# Comparing nanobody mutants against a Pseudomonas DNA-binding protein

The target is a DNA-binding protein from Pseudomonas.

Target sequence: MPQEKIDLLRLQKPIRDEMNDLLRALNAASTREDIEAERAIQIESIQALQNTKRLRPADAEALFIIFDDAAEAKLENLP

Starting nanobody: EVQLVESGGGLVKPGGSLRLSCAASGFTDGSYYMAWFRQAPGKEREFVSKIYRSGITAYADSVKGRFTISRDNAKNSLYLQMNSLRAEDTAVYYCARLEFSGGSVEQIWGQGTLVTVSS

Backbone model:
């Protein structure tokens, strides 16, 4: 339940909206190639927020784990 | 109950190599977010390396190019290959498992294994 984990972080709305958009795009991906492309975007987006100090280190680490787990779970469930 | 047991520490000369192992047990999920930390005398515990479920890795700048983290999922084991060791690498090395729970990342630690780099 990646959405529930993101909600628990209580991110400020602009950042929460970006994370929700990333999750929506991952959920729409249906091939290994598309899932891996979304993974790359997730990593870049979270790093950019961390580098500009819009995310605390603890929240960035949680998001890396949440999204990494979600992408891997999707890959394991591919036909 | 989750348990982490480190091994492979010892005395090694500068420039030498050492391979640390961490045996994990008690896991019932497929999650393998694991890391190495170290604590030198008189210093705080510091991040060394981590590996995510996907296999993506990250390293502290001080160890990049010298240390390699790896994992064997079949054996629930984590490894740290340490090359080109220096005196400043002397520390107790800890294996850690990282889990997202209750709105934060939780860390479960092993007892540590001592690495001494000395002539």
């Amino acid at each position: 339940m990646p959405q529930e984990k993101i909600d628990l972080l209580r991110l400020q709305k602009p950042i929460r909206d970006e994370m929700n958009d990333l999750l929506r795009a991952l959920n729409a991906a249906s091939t290994r190639e598309d899932i891996e492309a979304e993974r790359a975007i997730q990593i870049e987006s979270i790093q950019a927020l961390q580098n500009t100090k819009r995310l605390r280190p603890a929240d960035a680490e949680a998001l890396f784990i949440i999204f990494d787990d979600a992408a891997e779970a999707k890959l394991e469930n591919l036909p | 109950e989750v348990q982490l047991v480190e091994s492979g520490g010892g005395l090694v000369k500068p420039g030498g190599s050492l391979r640390l192992s961490c045996a994990a047990s008690g896991f019932t999920d497929g999650s393998y977010y694991m890391a190495w930390f170290r604590q030198a005398p008189g210093k705080e515990r510091e991040f060394v390396s981590k590996i995510y479920r996907s296999g993506i890795t990250a390293y502290a700048d001080s160890v990049k190019g010298r240390f390699t983290i790896s994992r064997d999922n079949a054996k629930n084991s984590l490894y740290l290959q340490m090359n080109s060791l220096r005196a400043e690498d002397t520390a107790v090395y800890y294996c850690a498992r990282l889990e997202f729970s209750g709105g934060s990342v939780e860390q479960i630690w092993g007892q540590g294994t001592l690495v001494t780099v000395s002539s």

All structures and binding effects here are model predictions, and experiments might show something different.

## A58G

A58G, in CDR2, ranks about the same as the starting nanobody, which remains the baseline for comparison. Neither alanine nor glycine keeps in contact with the target here. Binder R53 loses its salt bridge to target D69, at no evident cost.

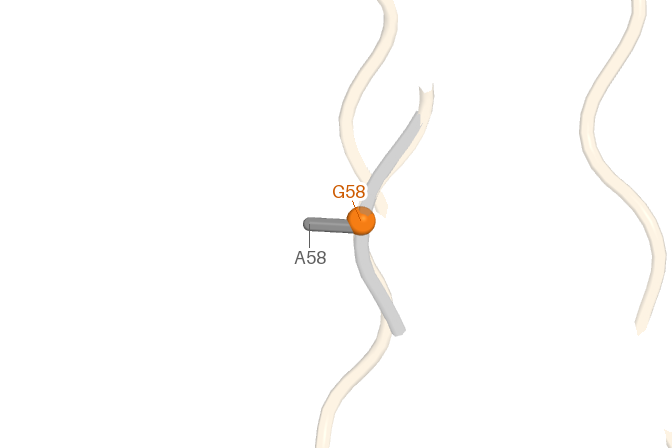
A58G, with the old side chain gray and the new one orange; target residues, otherwise blue, are too distant to be drawn. Dashes in these pictures mark polar contacts in a single prediction; a bond that most other predictions lack is treated as absent in the text.

## Y33D

The CDR1 mutant Y33D ranks far worse. Binder Y33 rests against target I65, whereas the aspartate mutant cannot be placed reliably on the target. Losing the ring and bringing a negative charge near target E61, D68 and D69 may both hurt.

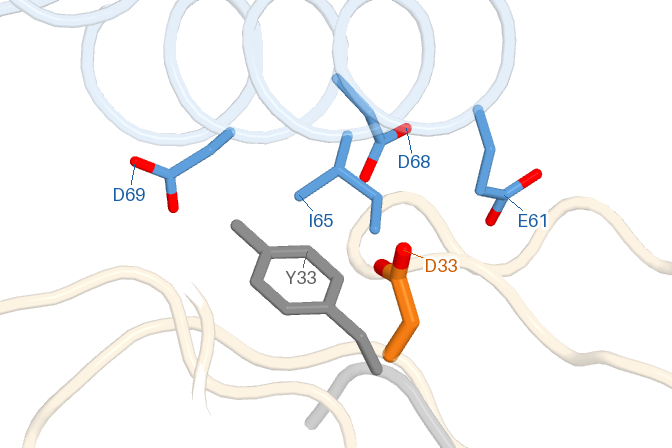
Y33D laid onto the baseline pose, with target E61, I65, D68 and D69.

## S54W

S54W, in CDR2, also ranks far worse. The small serine hydrogen-bonds to target D68, including through the backbone. Tryptophan leaves the binding pose uncertain, perhaps because its bulk is incompatible with that close approach.

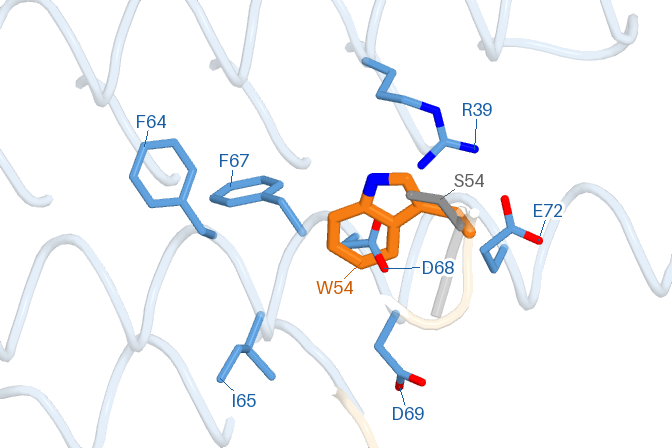
S54W laid onto the baseline pose, near target R39, F64, D68 and E72.

## G103V

With G103V in CDR3, the nanobody ranks better, and this mutant becomes the baseline. Glycine grazes target L8 and L9 and valine grazes only L8, so direct contact does not explain the gain.

The surrounding interface shifts, however. Binder L98 now meets target A62 and I65, while binder F100 leaves target L9, binder V105 leaves target A62, and binder R53 loses its salt bridge to target D69. Valine, being less flexible than glycine, may change how the loop sits.

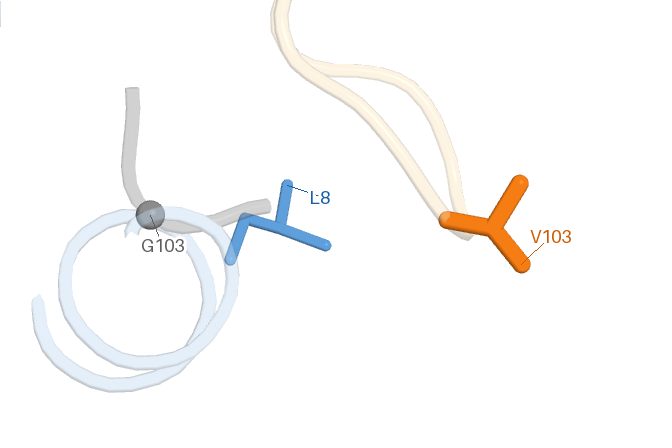
G103V beside target L8, with the previous binder laid onto the new pose.

## V105I

V105I leaves the ranking essentially unchanged and is not kept. In this baseline, the CDR3 valine lies against target L8. The larger isoleucine also reaches target L9, and binder Y33 gains packing against target E61, but the added contact brings no clear advantage.

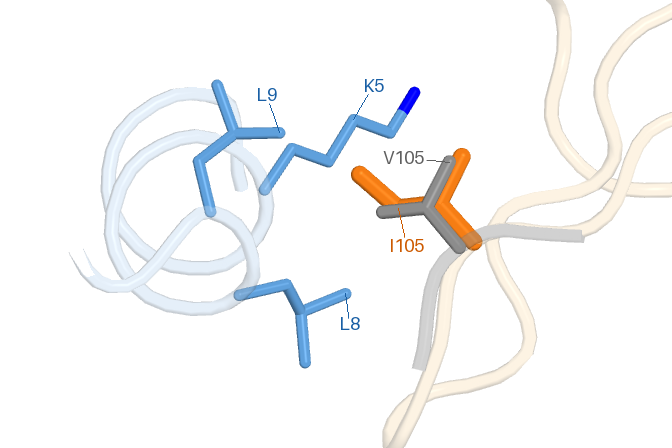
V105I with target K5, L8 and L9.

## F100Y

The CDR3 mutation F100Y ranks far worse than the baseline. Phenylalanine nestles among target K5, A62, I65 and I66, while the tyrosine mutant has no dependable pose. Its added hydroxyl may be hard to fit into this largely nonpolar patch, at least with the loop as it is in this baseline.

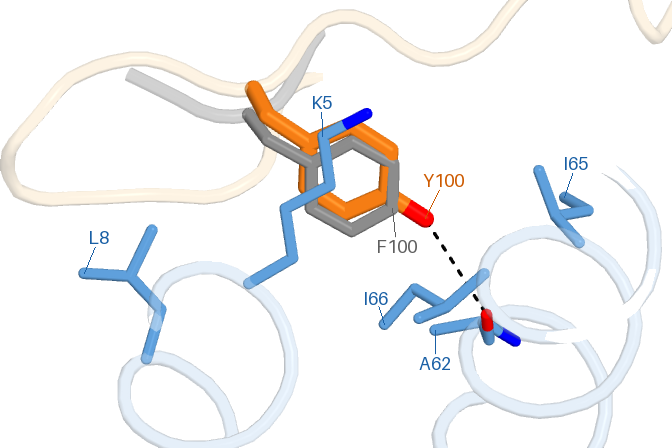
F100Y with target K5, L8, A62, I65 and I66.

## Y33H

Y33H ranks better and joins G103V in the baseline. Tyrosine had been hydrogen-bonding to target E61 and touching I65. Histidine keeps I65, lies against target D68 and D69, and hydrogen-bonds to D69. A compact polar ring seems well suited to this boundary between hydrophobic and acidic surface.

Elsewhere, binder R53 recovers its salt bridge to target D69 while losing packing against D69 and A73, and binder S31 gives up its hydrogen bond to D69. Binder I56 and F100 gain contact with target R39 and L9, respectively.

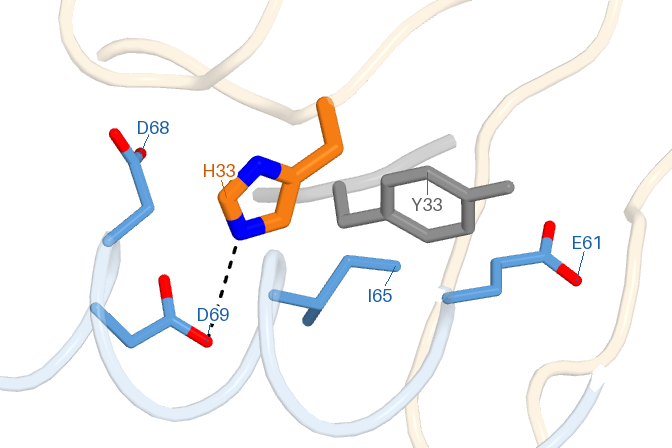
Y33H with target E61, I65, D68 and D69.

## D29I+E99V+V103G

Together, D29I+E99V+V103G rank about level with the baseline, so none is carried forward. Binder positions 29 in CDR1 and 99 in CDR3 make no lasting target contact before or after mutation. Restored G103 brushes target L8 as well as L9, and binder F100 picks up L8, without a net benefit.

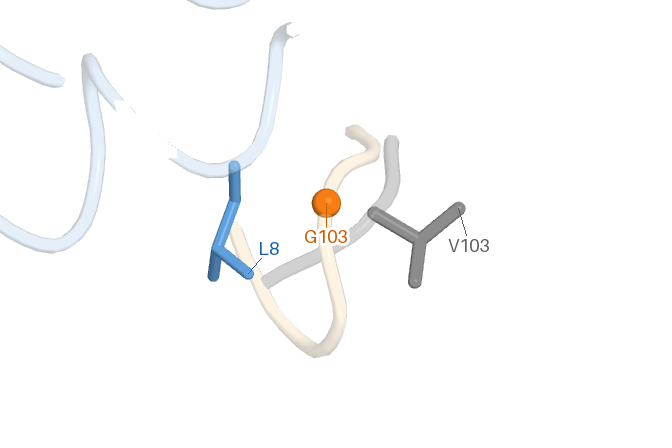
The V103G mutation of D29I+E99V+V103G, beside target L8.

## A58G+E99V+V103G

The combination A58G+E99V+V103G ranks better and becomes the baseline, retaining H33 and undoing G103V. Binder positions 58 and 99 still form no steady contacts, G103 brushes target L8 and L9, and binder F100 gains L8.

The preceding mutant shows the same contact changes, so they do not explain the improvement. Nor can any single mutation take the credit: A58G alone is neutral in the starting nanobody, and the two combinations also differ at position 29.

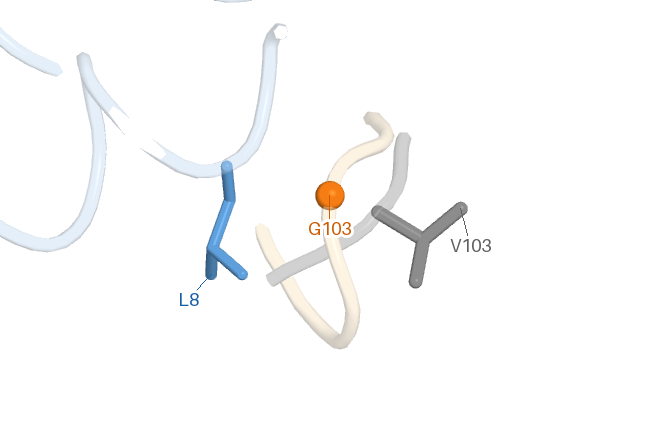
The V103G mutation of A58G+E99V+V103G, beside target L8.

## F100Y

On this baseline, F100Y ranks about the same, and phenylalanine stays. Tyrosine preserves packing with target K5, L9, A62 and I66, loses L8, and adds a hydrogen bond to the K5 backbone. A mutation that was very costly in another sequence is thus tolerated here, possibly because the ring now sits where its hydroxyl can find a partner.

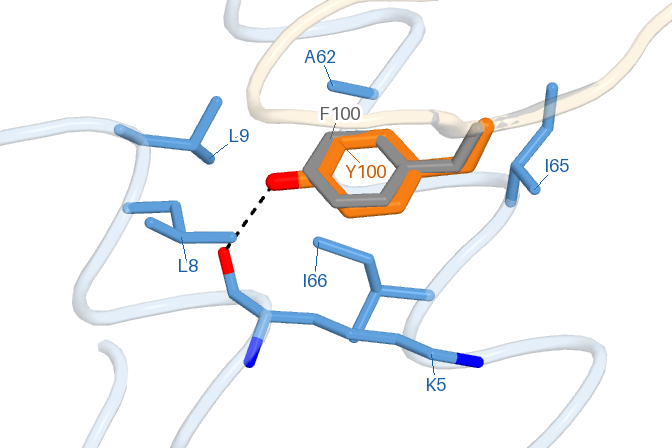
F100Y with target K5, L8, L9, A62, I65 and I66.

## S54R

S54R ranks far worse. Arginine forms salt bridges with target E36 and E72 and keeps the backbone hydrogen bond to D68, but drops serine's other hydrogen bond to D68. Binder I56 gains target I43, while binder Y52 loses target D68 and binder L98 loses target I65. As with tryptophan, size is a likely problem, and the new salt bridges do not compensate.

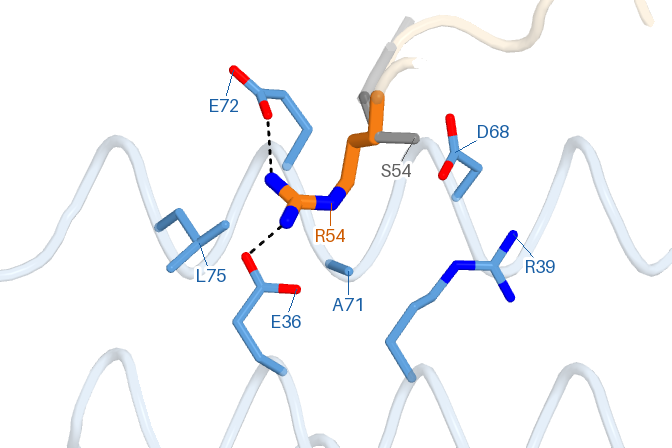
S54R with target E36, R39, D68 and E72.

## Y52E

In CDR2, Y52E produces a mutant that ranks far worse. The tyrosine ring covers target F64, I65 and D68. Glutamate retains only D68, placing one negative charge close to another. Repulsion probably compounds the loss of hydrophobic packing.

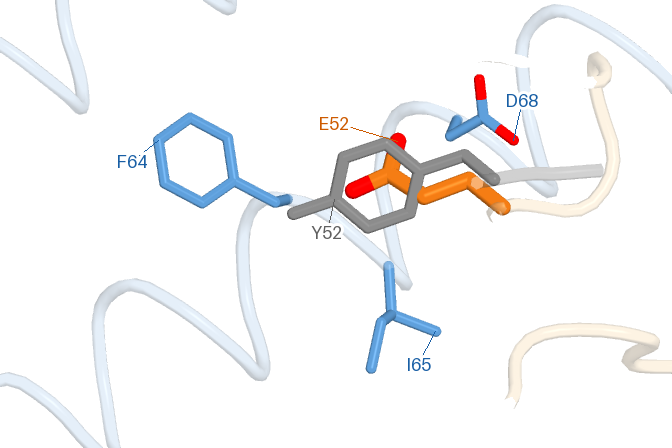
Y52E with target F64, I65 and D68.

## V105R

V105R likewise ranks far worse. The baseline valine now fits against target E61, A62 and I65. Arginine keeps E61 and reaches target A58, hydrogen-bonding to its backbone, but abandons A62 and I65. Binder Y52 and L98 also lose target I65, and binder F100 loses target L8, suggesting that the long, charged side chain unsettles the wider hydrophobic interface.

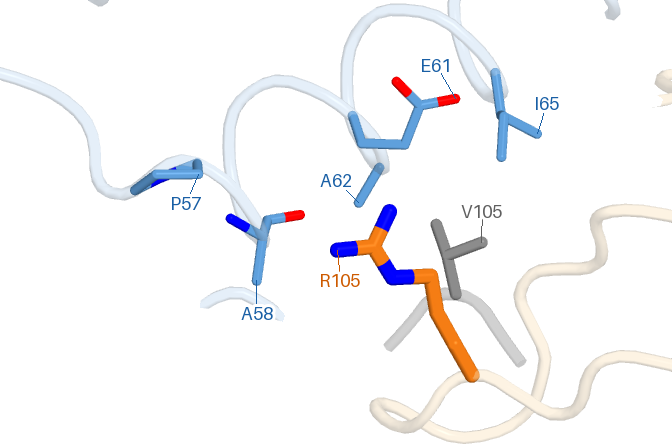
V105R with target P57, A58, E61, A62 and I65.

## F100N

The F100N mutant ranks worse. Where phenylalanine presses against target K5, L8, L9, A62 and I66, asparagine only skims K5, A62, I65 and I66. A small polar amide apparently cannot fill this patch as an aromatic ring does.

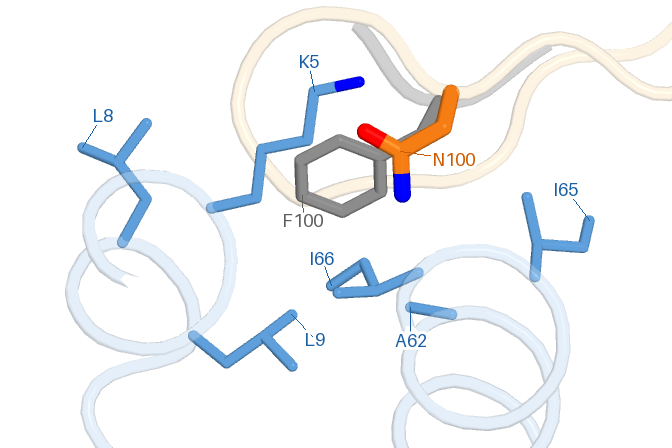
F100N with target K5, L8, L9, A62, I65 and I66.

## H33L

With H33L, the nanobody ranks worse. Leucine holds on to target I65 but loses histidine's contacts with D68 and D69, including the hydrogen bond. Binder S31 now hydrogen-bonds to target K5 and D69, while binder L98 and V105 lose target I65 and E61, respectively. A purely hydrophobic side chain seems to satisfy only part of this site.

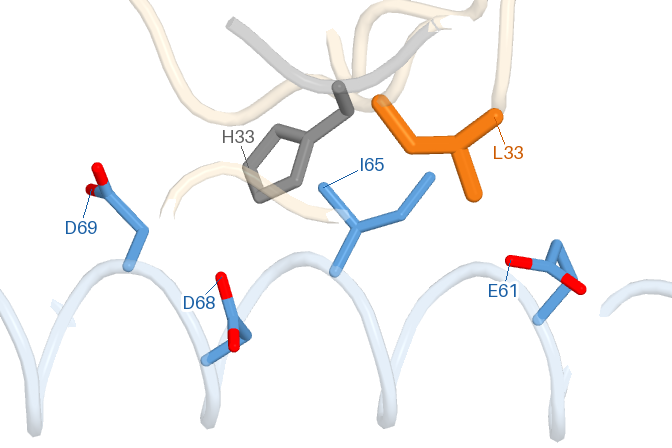
H33L with target E61, I65, D68 and D69.

## H33K

H33K ranks far worse. Lysine touches target I65 and forms a salt bridge with E61, leaving D68 and D69 behind. Binder S31 again bonds to target K5 and D69, and binder L98 again loses target I65. Even beside acidic residues, histidine's shape and hydrogen-bond geometry appear to matter more than a positive charge.

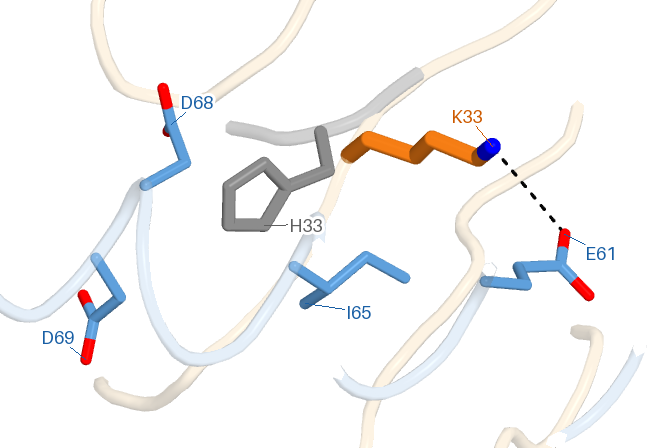
H33K with target E61, I65, D68 and D69.

## L98Y

L98Y, in CDR3, ranks worse, so the baseline stands. Both side chains contact target I65, but with tyrosine, binder F100 loses target L8 and A62, and binder V105 loses target E61. The larger ring may push neighboring loop residues out of position.

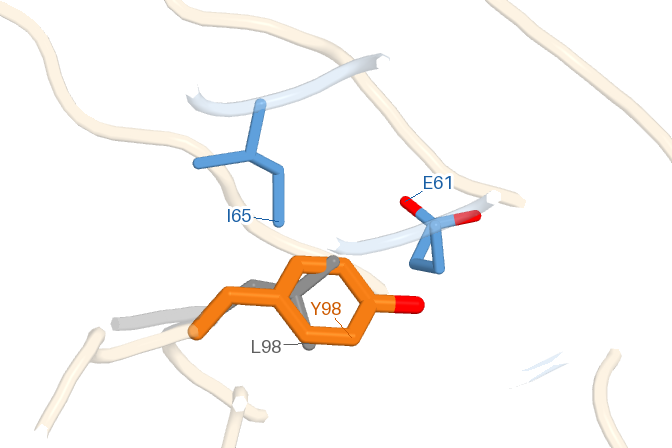
L98Y with target E61 and I65.

## Y33H+A58G+E99V

The best design overall carries Y33H+A58G+E99V and ranks far better than the starting nanobody, with a confidently predicted interface.

Final sequence: EVQLVESGGGLVKPGGSLRLSCAASGFTDGSYHMAWFRQAPGKEREFVSKIYRSGITGYADSVKGRFTISRDNAKNSLYLQMNSLRAEDTAVYYCARLVFSGGSVEQIWGQGTLVTVSS

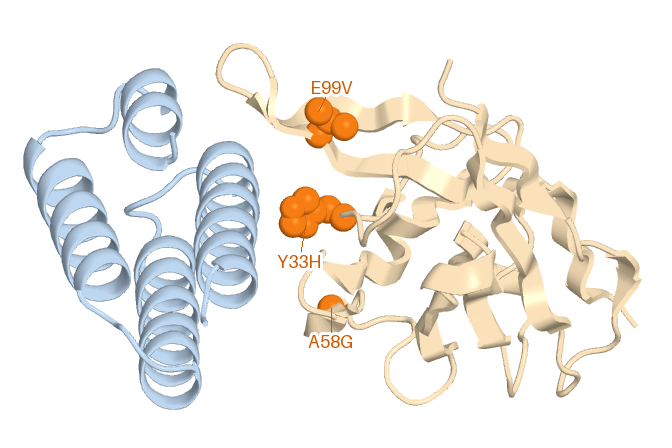
The whole final complex, with the target pale blue, the binder pale orange and the side chains that differ from the start as orange spheres.

## What this target wants from a binder

The predictions favor close hydrophobic packing by CDR3 against the target's helices. Binder position 100 does best with an aromatic ring against target K5, L8, L9, A62 and I66; phenylalanine is the safer choice, since tolerance of tyrosine depends on the surrounding sequence. Aliphatic side chains suit the region around target I65: leucine at binder position 98 and valine at 105, where isoleucine is comparable in the one background tested.

Along the acidic stretch of target D68, D69, E72 and E76, the models favor precise polar contacts. Binder H33 combines packing on target I65 with a hydrogen bond to D69, and the aromatic binder Y52 covers target F64, I65 and D68. The small binder S54 hydrogen-bonds to target D68. Binder R53 forms salt bridges with target D69 and E76, and binder I56 rests on target R39, although neither position is varied here.

Predicted binding suffers with acidic residues at binder positions 33 or 52, leucine or lysine at 33, bulky replacements at 54 or 98, a small polar residue at 100, and arginine at 105. In these models, a new salt bridge is a poor trade for side chains that already fit.